Designing a nanobody against a peptidase S24 domain protein

A proline sits in a loop of our target, flanked by a glutamate and an arginine, its ring offering a small nonpolar surface between charged neighbors. The target is a peptidase S24/S26A/S26B/S26C domain-containing protein from Paramagnetospirillum marisnigri, and the binder is a nanobody of 118 residues. All structures and binding changes here come from computation, and none from experiment.

Target sequence: MRGSLPVYGVAACHNGHSGFEMNTGEVVDRVTCPPALAAVKGAYGLYAVDDSMEPRYFHGELLYVNPAKPAQAGSFVVIQFRPEHEGGAIRAIVKRLVKRTPTKLTVEQYNPPGTFDVDADEVMSVHRIMNGDELF

Starting nanobody: QVKLEESGGGLVQAGGSLRLSCAASGRTFSILSMGWFRQTPGKERELVAAIKFVDGRTHYADSVKGRFTISRDNAKSTVYLQMNSLKPEDTAVYYCAADVRGETKMYWGPGTQVTVSS

In silico complex, binder last:
């Protein structure tokens, strides 16, 4: 029987930065680990913080994240940014990855609809969000 | 290759009601969710209501909670927006949108005008 999946704490970004802050030292919930994540080191959950990805991800929806699975064009991802300041929280966003080059990531949101470029030098990690079909 | 077709827009007096419909055709079994957005001139489209197909969960913008209801025909990929207690600030073009598995962008309908007079 597989153990529980940790759900990490999130908060609105300080000082008006976009996205949210993750704290992997704060487990705010534990849920049954889906079969697809049972052997994945570092798999985790997040509750969606805002409505920018609606109607794909609703505010408060549990997202299942696989940090080991490669993200490709079209994947939904958690992008973690390199810290700007001392502290335990990592700034992150949830977006659809449109394309990735050595210098930038183009990402999409649905509310309001739009695409944005993210400087690749600012990105610490890109973690794949798993679809329901992939999980169970 | 999903097509969306809105209907039900028009002119209505404040306090009145309208029901918008959005019929999806094509690869409709791949639709994950549908929603309604609205846009007034000079502003960005904003989400009004959305429904997730897998579990029926809904979301509403704060400005329409308690007045608007999104629903889905269980047997079809058709969603409805019941708009009650309409206000002049609800005047906008209303767009149906669908999130489709495997697509790199959301599908949009051509939009339908809703005009609420004082």
């Amino acid at each position: 029987m597989r153990g529980s999946l940790p759900v990490y704490g999130v908060a609105a970004c300080h000082n008006g930065h976009s996205g949210f802050e993750m704290n992997t030292g704060e487990v705010v919930d534990r849920v049954t680990c889906p079969p697809a994540l049972a052997a994945v080191k570092g798999a985790y959950g997040l509750y969606a913080v805002d409505d920018s990805m609606e109607p794909r991800y609703f505010h408060g929806e549990l997202l299942y994240v696989n940090p080991a699975k490669p993200a490709q064009a079209g994947s939904f991802v958690v992008i973690q940014f390199r810290p700007e300041h001392e502290g335990g929280a990592i700034r992150a966003i949830v977006k659809r990855l449109v394309k990735r080059t050595p210098t930038k990531l183009t990402v999409e949101q649905y509310n309001p609809p739009g695409t944005f470029d993210v400087d690749a030098d600012e990105v610490m990690s890109v973690h794949r969000i798993m679809n329901g079909d992939e999980l169970f | 290759q999903v097509k969306l077709e809105e209907s039900g827009g028009g002119l209505v007096q404040a306090g009145g009601s309208l029901r918008l419909s959005c019929a999806a055709s094509g690869r409709t079994f791949s639709i994950l969710s549908m929603g309604w957005f609205r846009q007034t001139p000079g502003k960005e489209r904003e989400l009004v209501a959305a429904i997730k197909f897998v579990d029926g969960r809904t979301h509403y913008a704060d400005s329409v909670k308690g007045r608007f209801t999104i629903s889905r025909d269980n047997a079809k990929s058709t969603v409805y927006l019941q708009m009650n207690s309409l206000k002049p600030e609800d005047t906008a073009v209303y767009y149906c949108a669908a999130d489709v598995r495997g697509e790199t962008k959301m599908y949009w309908g051509p939009g339908t005008q809703v005009t609420v007079s004082s």

Numbering runs sequentially along each chain, not by an antibody scheme. The proline is the target's P55, and the nanobody starts with S33, F37 and M106 against it. Its CDR2 loop covers the target's F58, while CDR3 forms salt bridges to the target's R56 and D133. Mutations are always in the nanobody, and each candidate is built on and compared with the template, the best design so far.

We begin with S33F+K105R. In CDR1, S33 rests on the target's P55 and hydrogen bonds to its backbone, while K105 in CDR3 has no lasting contact. This candidate is predicted to bind far better and becomes the template. F33 gives up the hydrogen bond but lies against the target's P55, R56 and Y110, whereas R105 only grazes R96. The nanobody also shifts, bringing L32 onto the target's F76 and D99 to R96 and Y110, at the cost of some earlier packing. A broad ring filling the space between proline and tyrosine is the likely gain, though the mutations arrive together.

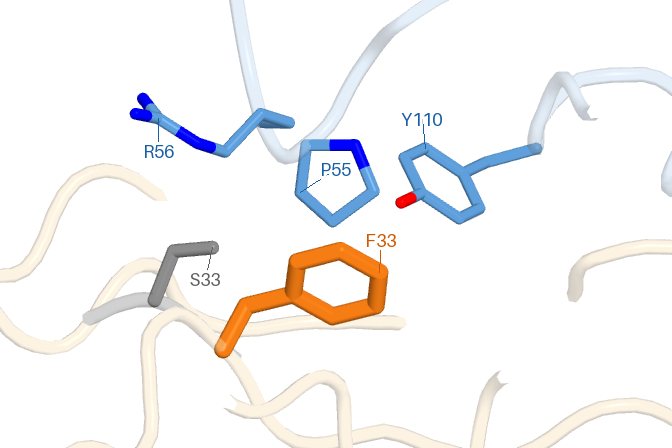
S33F beside the target's P55, R56 and Y110, with the old side chain gray, the new one orange and target residues blue. Dashes in these pictures mark polar contacts in a single prediction; the description keeps to bonds found in a majority of the models.

K52R changes a CDR2 lysine that lies on the target's F58, hydrogen bonds to the backbone of R56 and forms a salt bridge with E61. Computed binding goes up, and R52 is carried forward. Arginine keeps these same interactions. Its flat, longer-reaching guanidinium group may be better at serving a carboxylate and a backbone oxygen at once while lying against a ring.

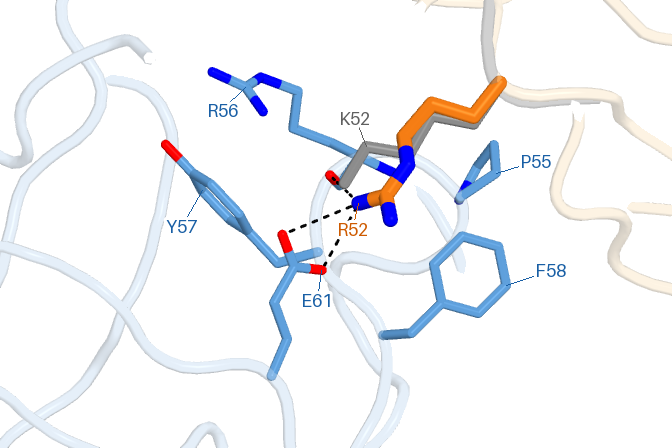
K52R among the target's P55, R56, Y57, F58 and E61.

In V54S+G56D+T104V, the two CDR2 residues have no regular partner on the target, and T104 in CDR3 touches its A73. Predicted binding stays about the same, so the template stands. S54 and D56 still make no steady contact, V104 still touches A73, and R105 now reaches the target's V98. Valine is close to threonine in shape, which may be why that swap is tolerated.

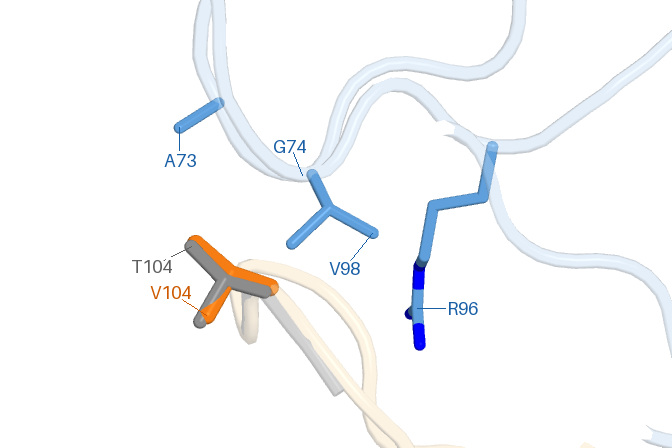
T104V near the target's A73, G74, R96 and V98.

V54S+T104V repeats the changes to the unengaged V54 and to T104, on the target's A73, but leaves G56 alone. Again computed binding hardly moves, and the template is unchanged. The contacts match the previous candidate's, suggesting that the aspartate at 56 makes little difference.

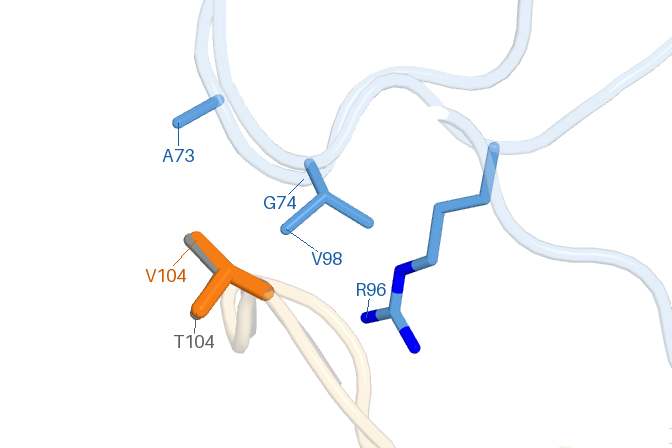
T104V, from the two-mutation candidate, with the target's A73, G74, R96 and V98.

Next comes R57T+D99R+R105Y. The nanobody's R57 lies on the target's F58, and R105 brushes R96 and E108. D99 pairs with the target's R96 and hydrogen bonds to Y110, although it also sits near the like-charged E108. The combination is predicted to destabilize the complex severely, and no reliable binding position emerges. Putting a positive charge where an aspartate faced R96 is a plausible cause, but the other mutations may contribute.

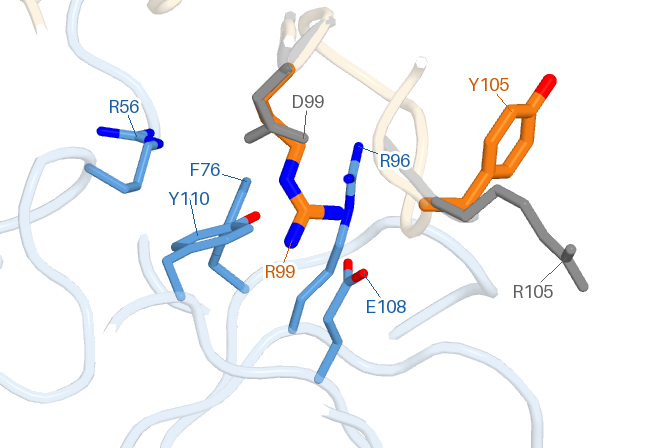
D99R and R105Y laid onto the template's pose, near the target's R56, F76, R96, E108 and Y110.

L32F+A50K+V100A touches all three CDRs. L32 sits against the target's R56 and F76, A50 against P55, and the backbone of V100 hydrogen bonds to R96. Computed binding falls sharply, leaving the nanobody without a dependable placement. A long, charged lysine may not fit where alanine meets the proline, though this candidate cannot single it out.

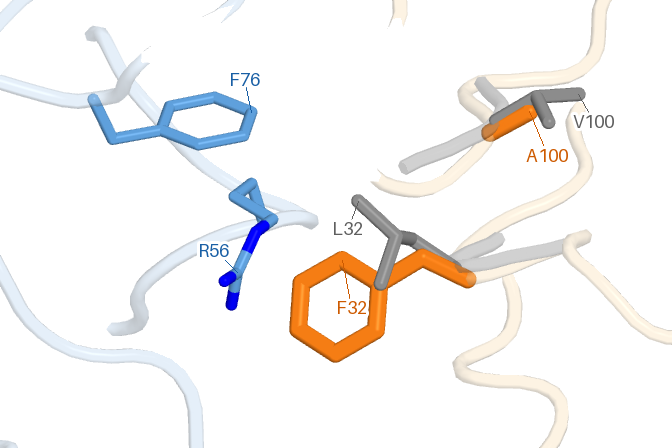
L32F and V100A overlaid on the template's pose, with the target's R56 and F76.

D99Y alone replaces the aspartate that engages the target's R96 and Y110. It is predicted to bind worse. The tyrosine lies against the target's F76 and R96, and the backbone of T104 gains a hydrogen bond to R96, but the salt bridge and the bond to Y110 are gone, and L32 leaves F76. The new packing apparently cannot repay those losses. A preference for negative charge here would also fit the D99R candidate.

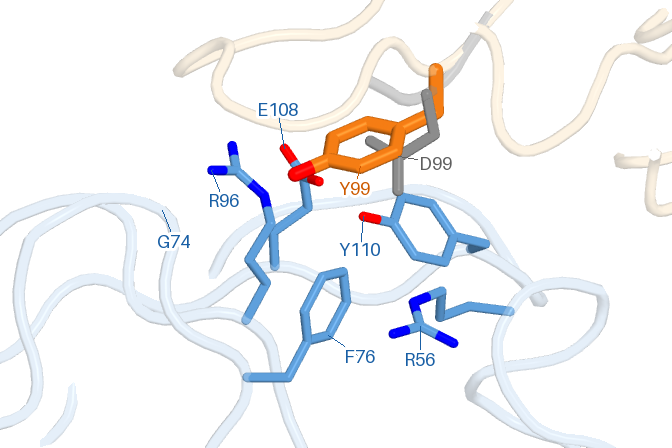
D99Y amid the target's R56, G74, F76, R96, E108 and Y110.

With F33L+T104K, the ring on the target's P55, R56 and Y110 becomes a leucine, and the threonine on A73 becomes a lysine. The prediction is for much worse binding, with no settled arrangement of the two proteins. Leucine is hydrophobic but lacks the flat face of phenylalanine, and the lysine adds positive charge near the target's R96. Either could matter.

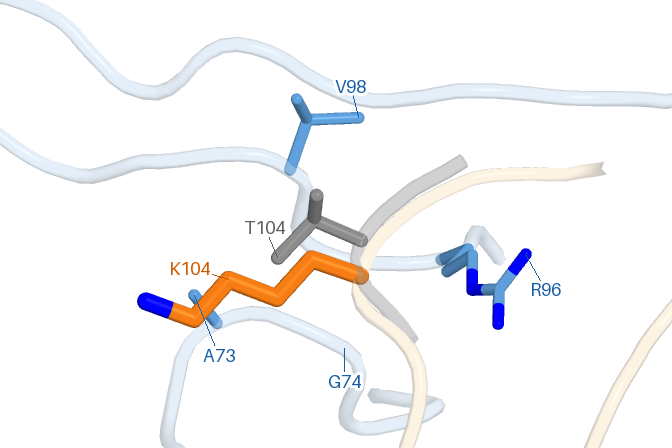
T104K placed on the template's pose, beside the target's A73, G74, R96 and V98.

F33V+R52F+R101P alters the same ring, the arginine paired with the target's E61, and a CDR3 arginine paired with its D133. Computed binding drops steeply, and the model cannot place the nanobody with confidence. The new side chains cannot form those salt bridges and valine offers less surface than phenylalanine, so there are several possible causes.

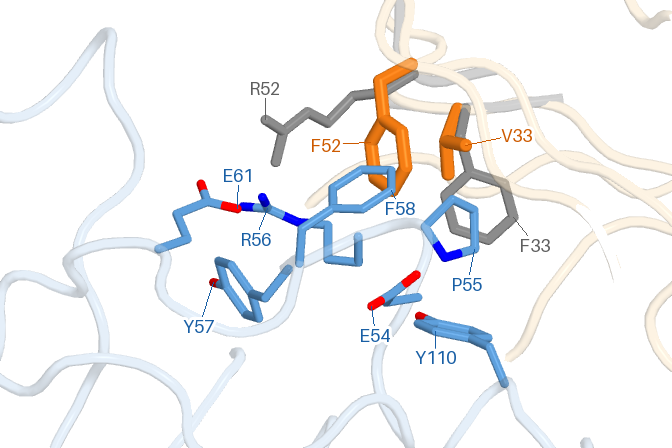
R52F and F33V superimposed on the template's pose, with the target's E54, P55, R56, Y57, F58, E61 and Y110.

L32M+R57V replaces the leucine on the target's R56 and F76 and the arginine on its F58. This pair is predicted to bind far worse. M32 keeps R56 but loses F76, and V57 still touches F58. Such modest changes in contact do not explain so large a drop.

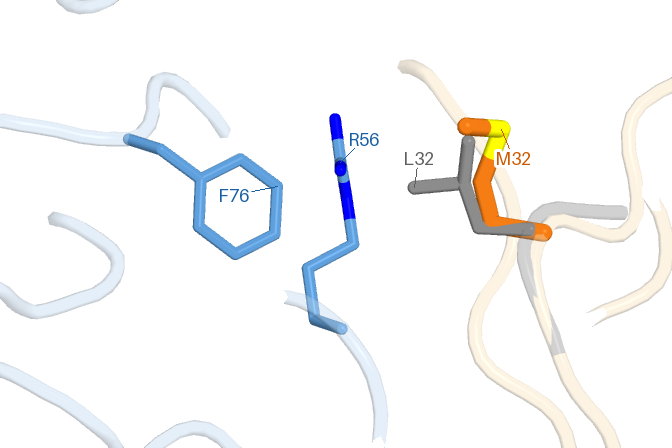
L32M next to the target's R56 and F76.

L32I+E103S+M106L revisits that leucine along with two CDR3 residues: E103, whose backbone hydrogen bonds to the target's R96, and M106, which rests on Y110. The set is predicted to stabilize the complex, and all three mutations enter the template. S103 keeps the backbone bond and adds another hydrogen bond to R96, L106 stays on Y110, and T104 and R105 pick up the target's G74 and V98. Meanwhile I32 leaves F76 and only skims R56, and D99 loses its bond to Y110, so those contacts seem dispensable. A closer fit of CDR3 around R96 may be the gain, but no mutation is tested alone.

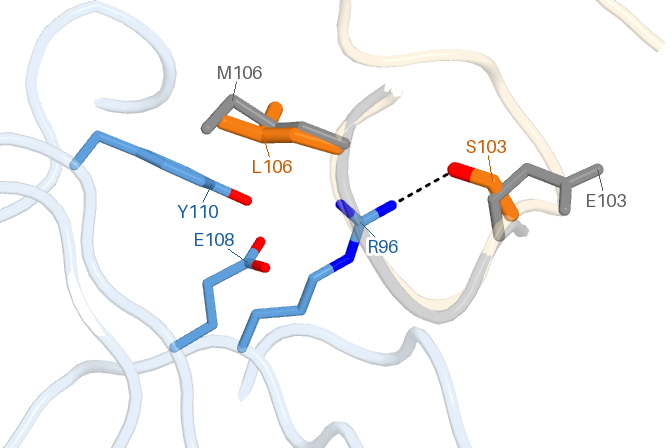
M106L and E103S with the target's R96, E108 and Y110.

F33P+S103K+R105K changes the ring on the target's P55, the serine bonded to R96 and the arginine on V98. Computed binding goes down heavily, and no trustworthy complex is found. Proline removes the aromatic face and constrains the CDR1 backbone, while lysine at 103 would bring like charge toward R96. Both are reasonable suspects.

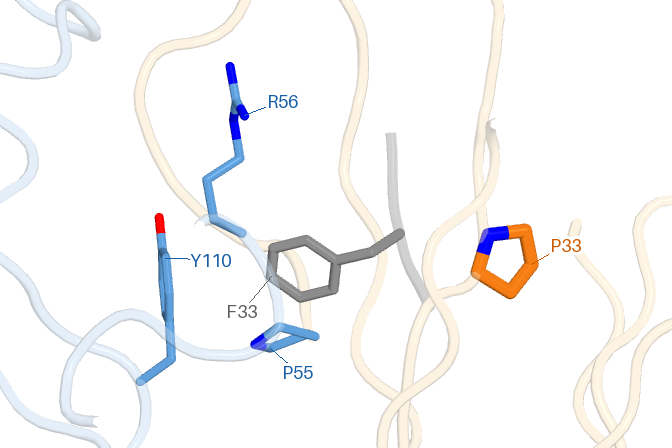
F33P set onto the template's pose, against the target's P55, R56 and Y110.

In R57G+H59Y+R105K, the nanobody's R57 lies on the target's F58, its H59 hydrogen bonds to E54, and its R105 touches V98. The predicted result is a strongly destabilized complex. G57 scarcely reaches F58. Y59 still touches E54 but hydrogen bonds to the target's N111 instead, K105 leaves V98 for glancing contact with R96 and E108, and S103 loses its added bond to R96. Several small losses may add up, and it is suggestive that every candidate replacing R57 has fared badly.

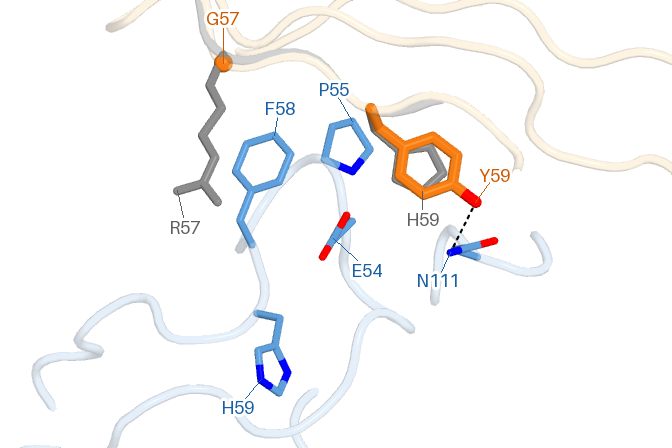
H59Y and R57G near the target's E54, P55, F58, H59 and N111.

R52Q+T104R removes the arginine that engages the target's R56 backbone, F58 and E61, and puts an arginine where threonine touches A73 and G74. The candidate is predicted to bind worse. Q52 makes only a hydrogen bond to the backbone of the target's P55, and the nanobody's R57 takes over E61. R104 keeps A73 and bonds to R96 through its backbone, D99 gains a salt bridge with R56, and R105 leaves V98. The rearrangement probably fails to replace what R52 supplied, although T104R may share the blame.

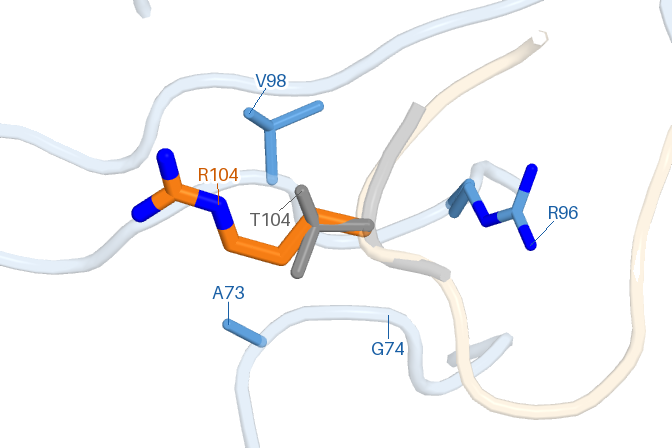
T104R with the target's A73, G74, R96 and V98.

F33T changes only the phenylalanine spanning the target's P55, R56 and Y110. Computed binding plunges, and the nanobody has no convincing position on the target. With nothing else altered, this shows that the template depends on residue 33, consistent with the leucine, valine and proline candidates. The ring probably anchors the shifted arrangement, since the starting design manages a somewhat different one with serine.

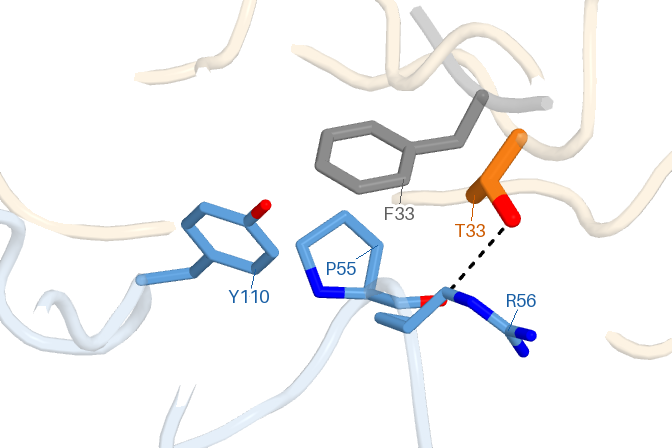
F33T mapped onto the template's pose, by the target's P55, R56 and Y110.

R52K+R101P returns lysine to the position paired with the target's E61 and replaces the arginine paired with D133. Predicted binding is worse. K52 keeps the arginine's contacts, P101 has no steady partner, and the nanobody's H59 no longer packs against E54. Lysine was already the weaker choice at 52, so the cost of losing the D133 salt bridge remains uncertain.

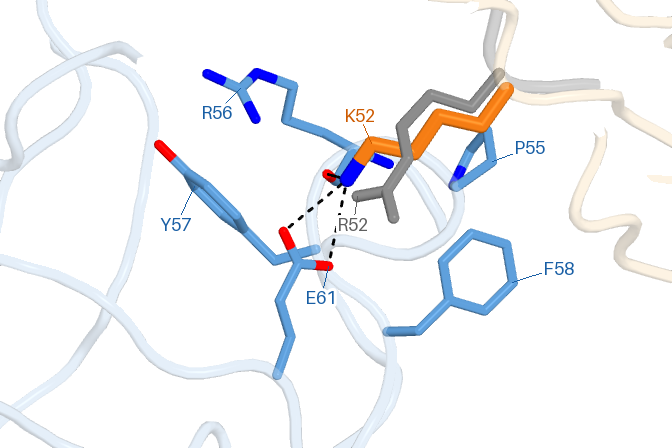
R52K with the target's P55, R56, Y57, F58 and E61.

The best design overall is the template that came from L32I+E103S+M106L. It carries L32I+S33F+K52R+E103S+K105R+M106L relative to the start and is predicted to bind far better, with a confidently modelled interface.

Final nanobody: QVKLEESGGGLVQAGGSLRLSCAASGRTFSIIFMGWFRQTPGKERELVAAIRFVDGRTHYADSVKGRFTISRDNAKSTVYLQMNSLKPEDTAVYYCAADVRGSTRLYWGPGTQVTVSS

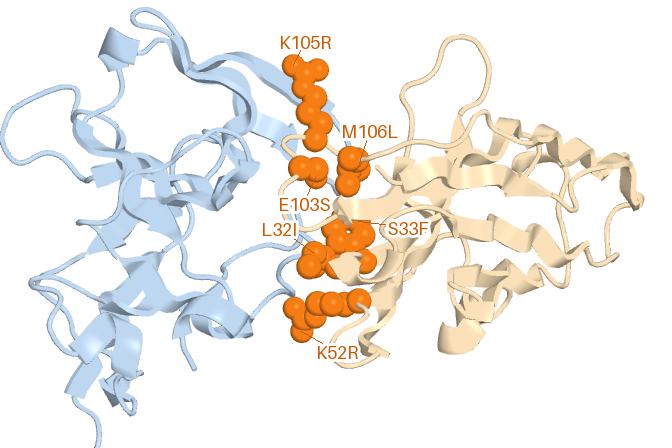
The final complex, with the target pale blue, the nanobody pale orange and side chains that differ from the start as orange spheres.

For this target, the predictions favor an aromatic ring at nanobody position 33, across the target's P55, R56 and Y110. They favor arginine at 52, where it meets the target's E61, F58 and R56 backbone, and aspartate at 99, opposite R96. Single mutations support each of these choices.

With less certainty, they favor a small polar residue at 103 for the target's R96, a hydrophobic one at 106 on Y110, and arginines at 57, 101 and 105 for F58, D133 and V98. Alanine at 50 and histidine at 59 are worth keeping against the target's P55 and E54, as are the framework's F37, R45 and L47 against P113 and N111. Positions 54 and 56 look tolerant, and 104 accepts threonine or valine. The changes to avoid, on these predictions, are smaller nonaromatic residues at 33, loss of the charge at 52 or 99, and probably new positive charges at 99, 103 or 104, close to the target's R96.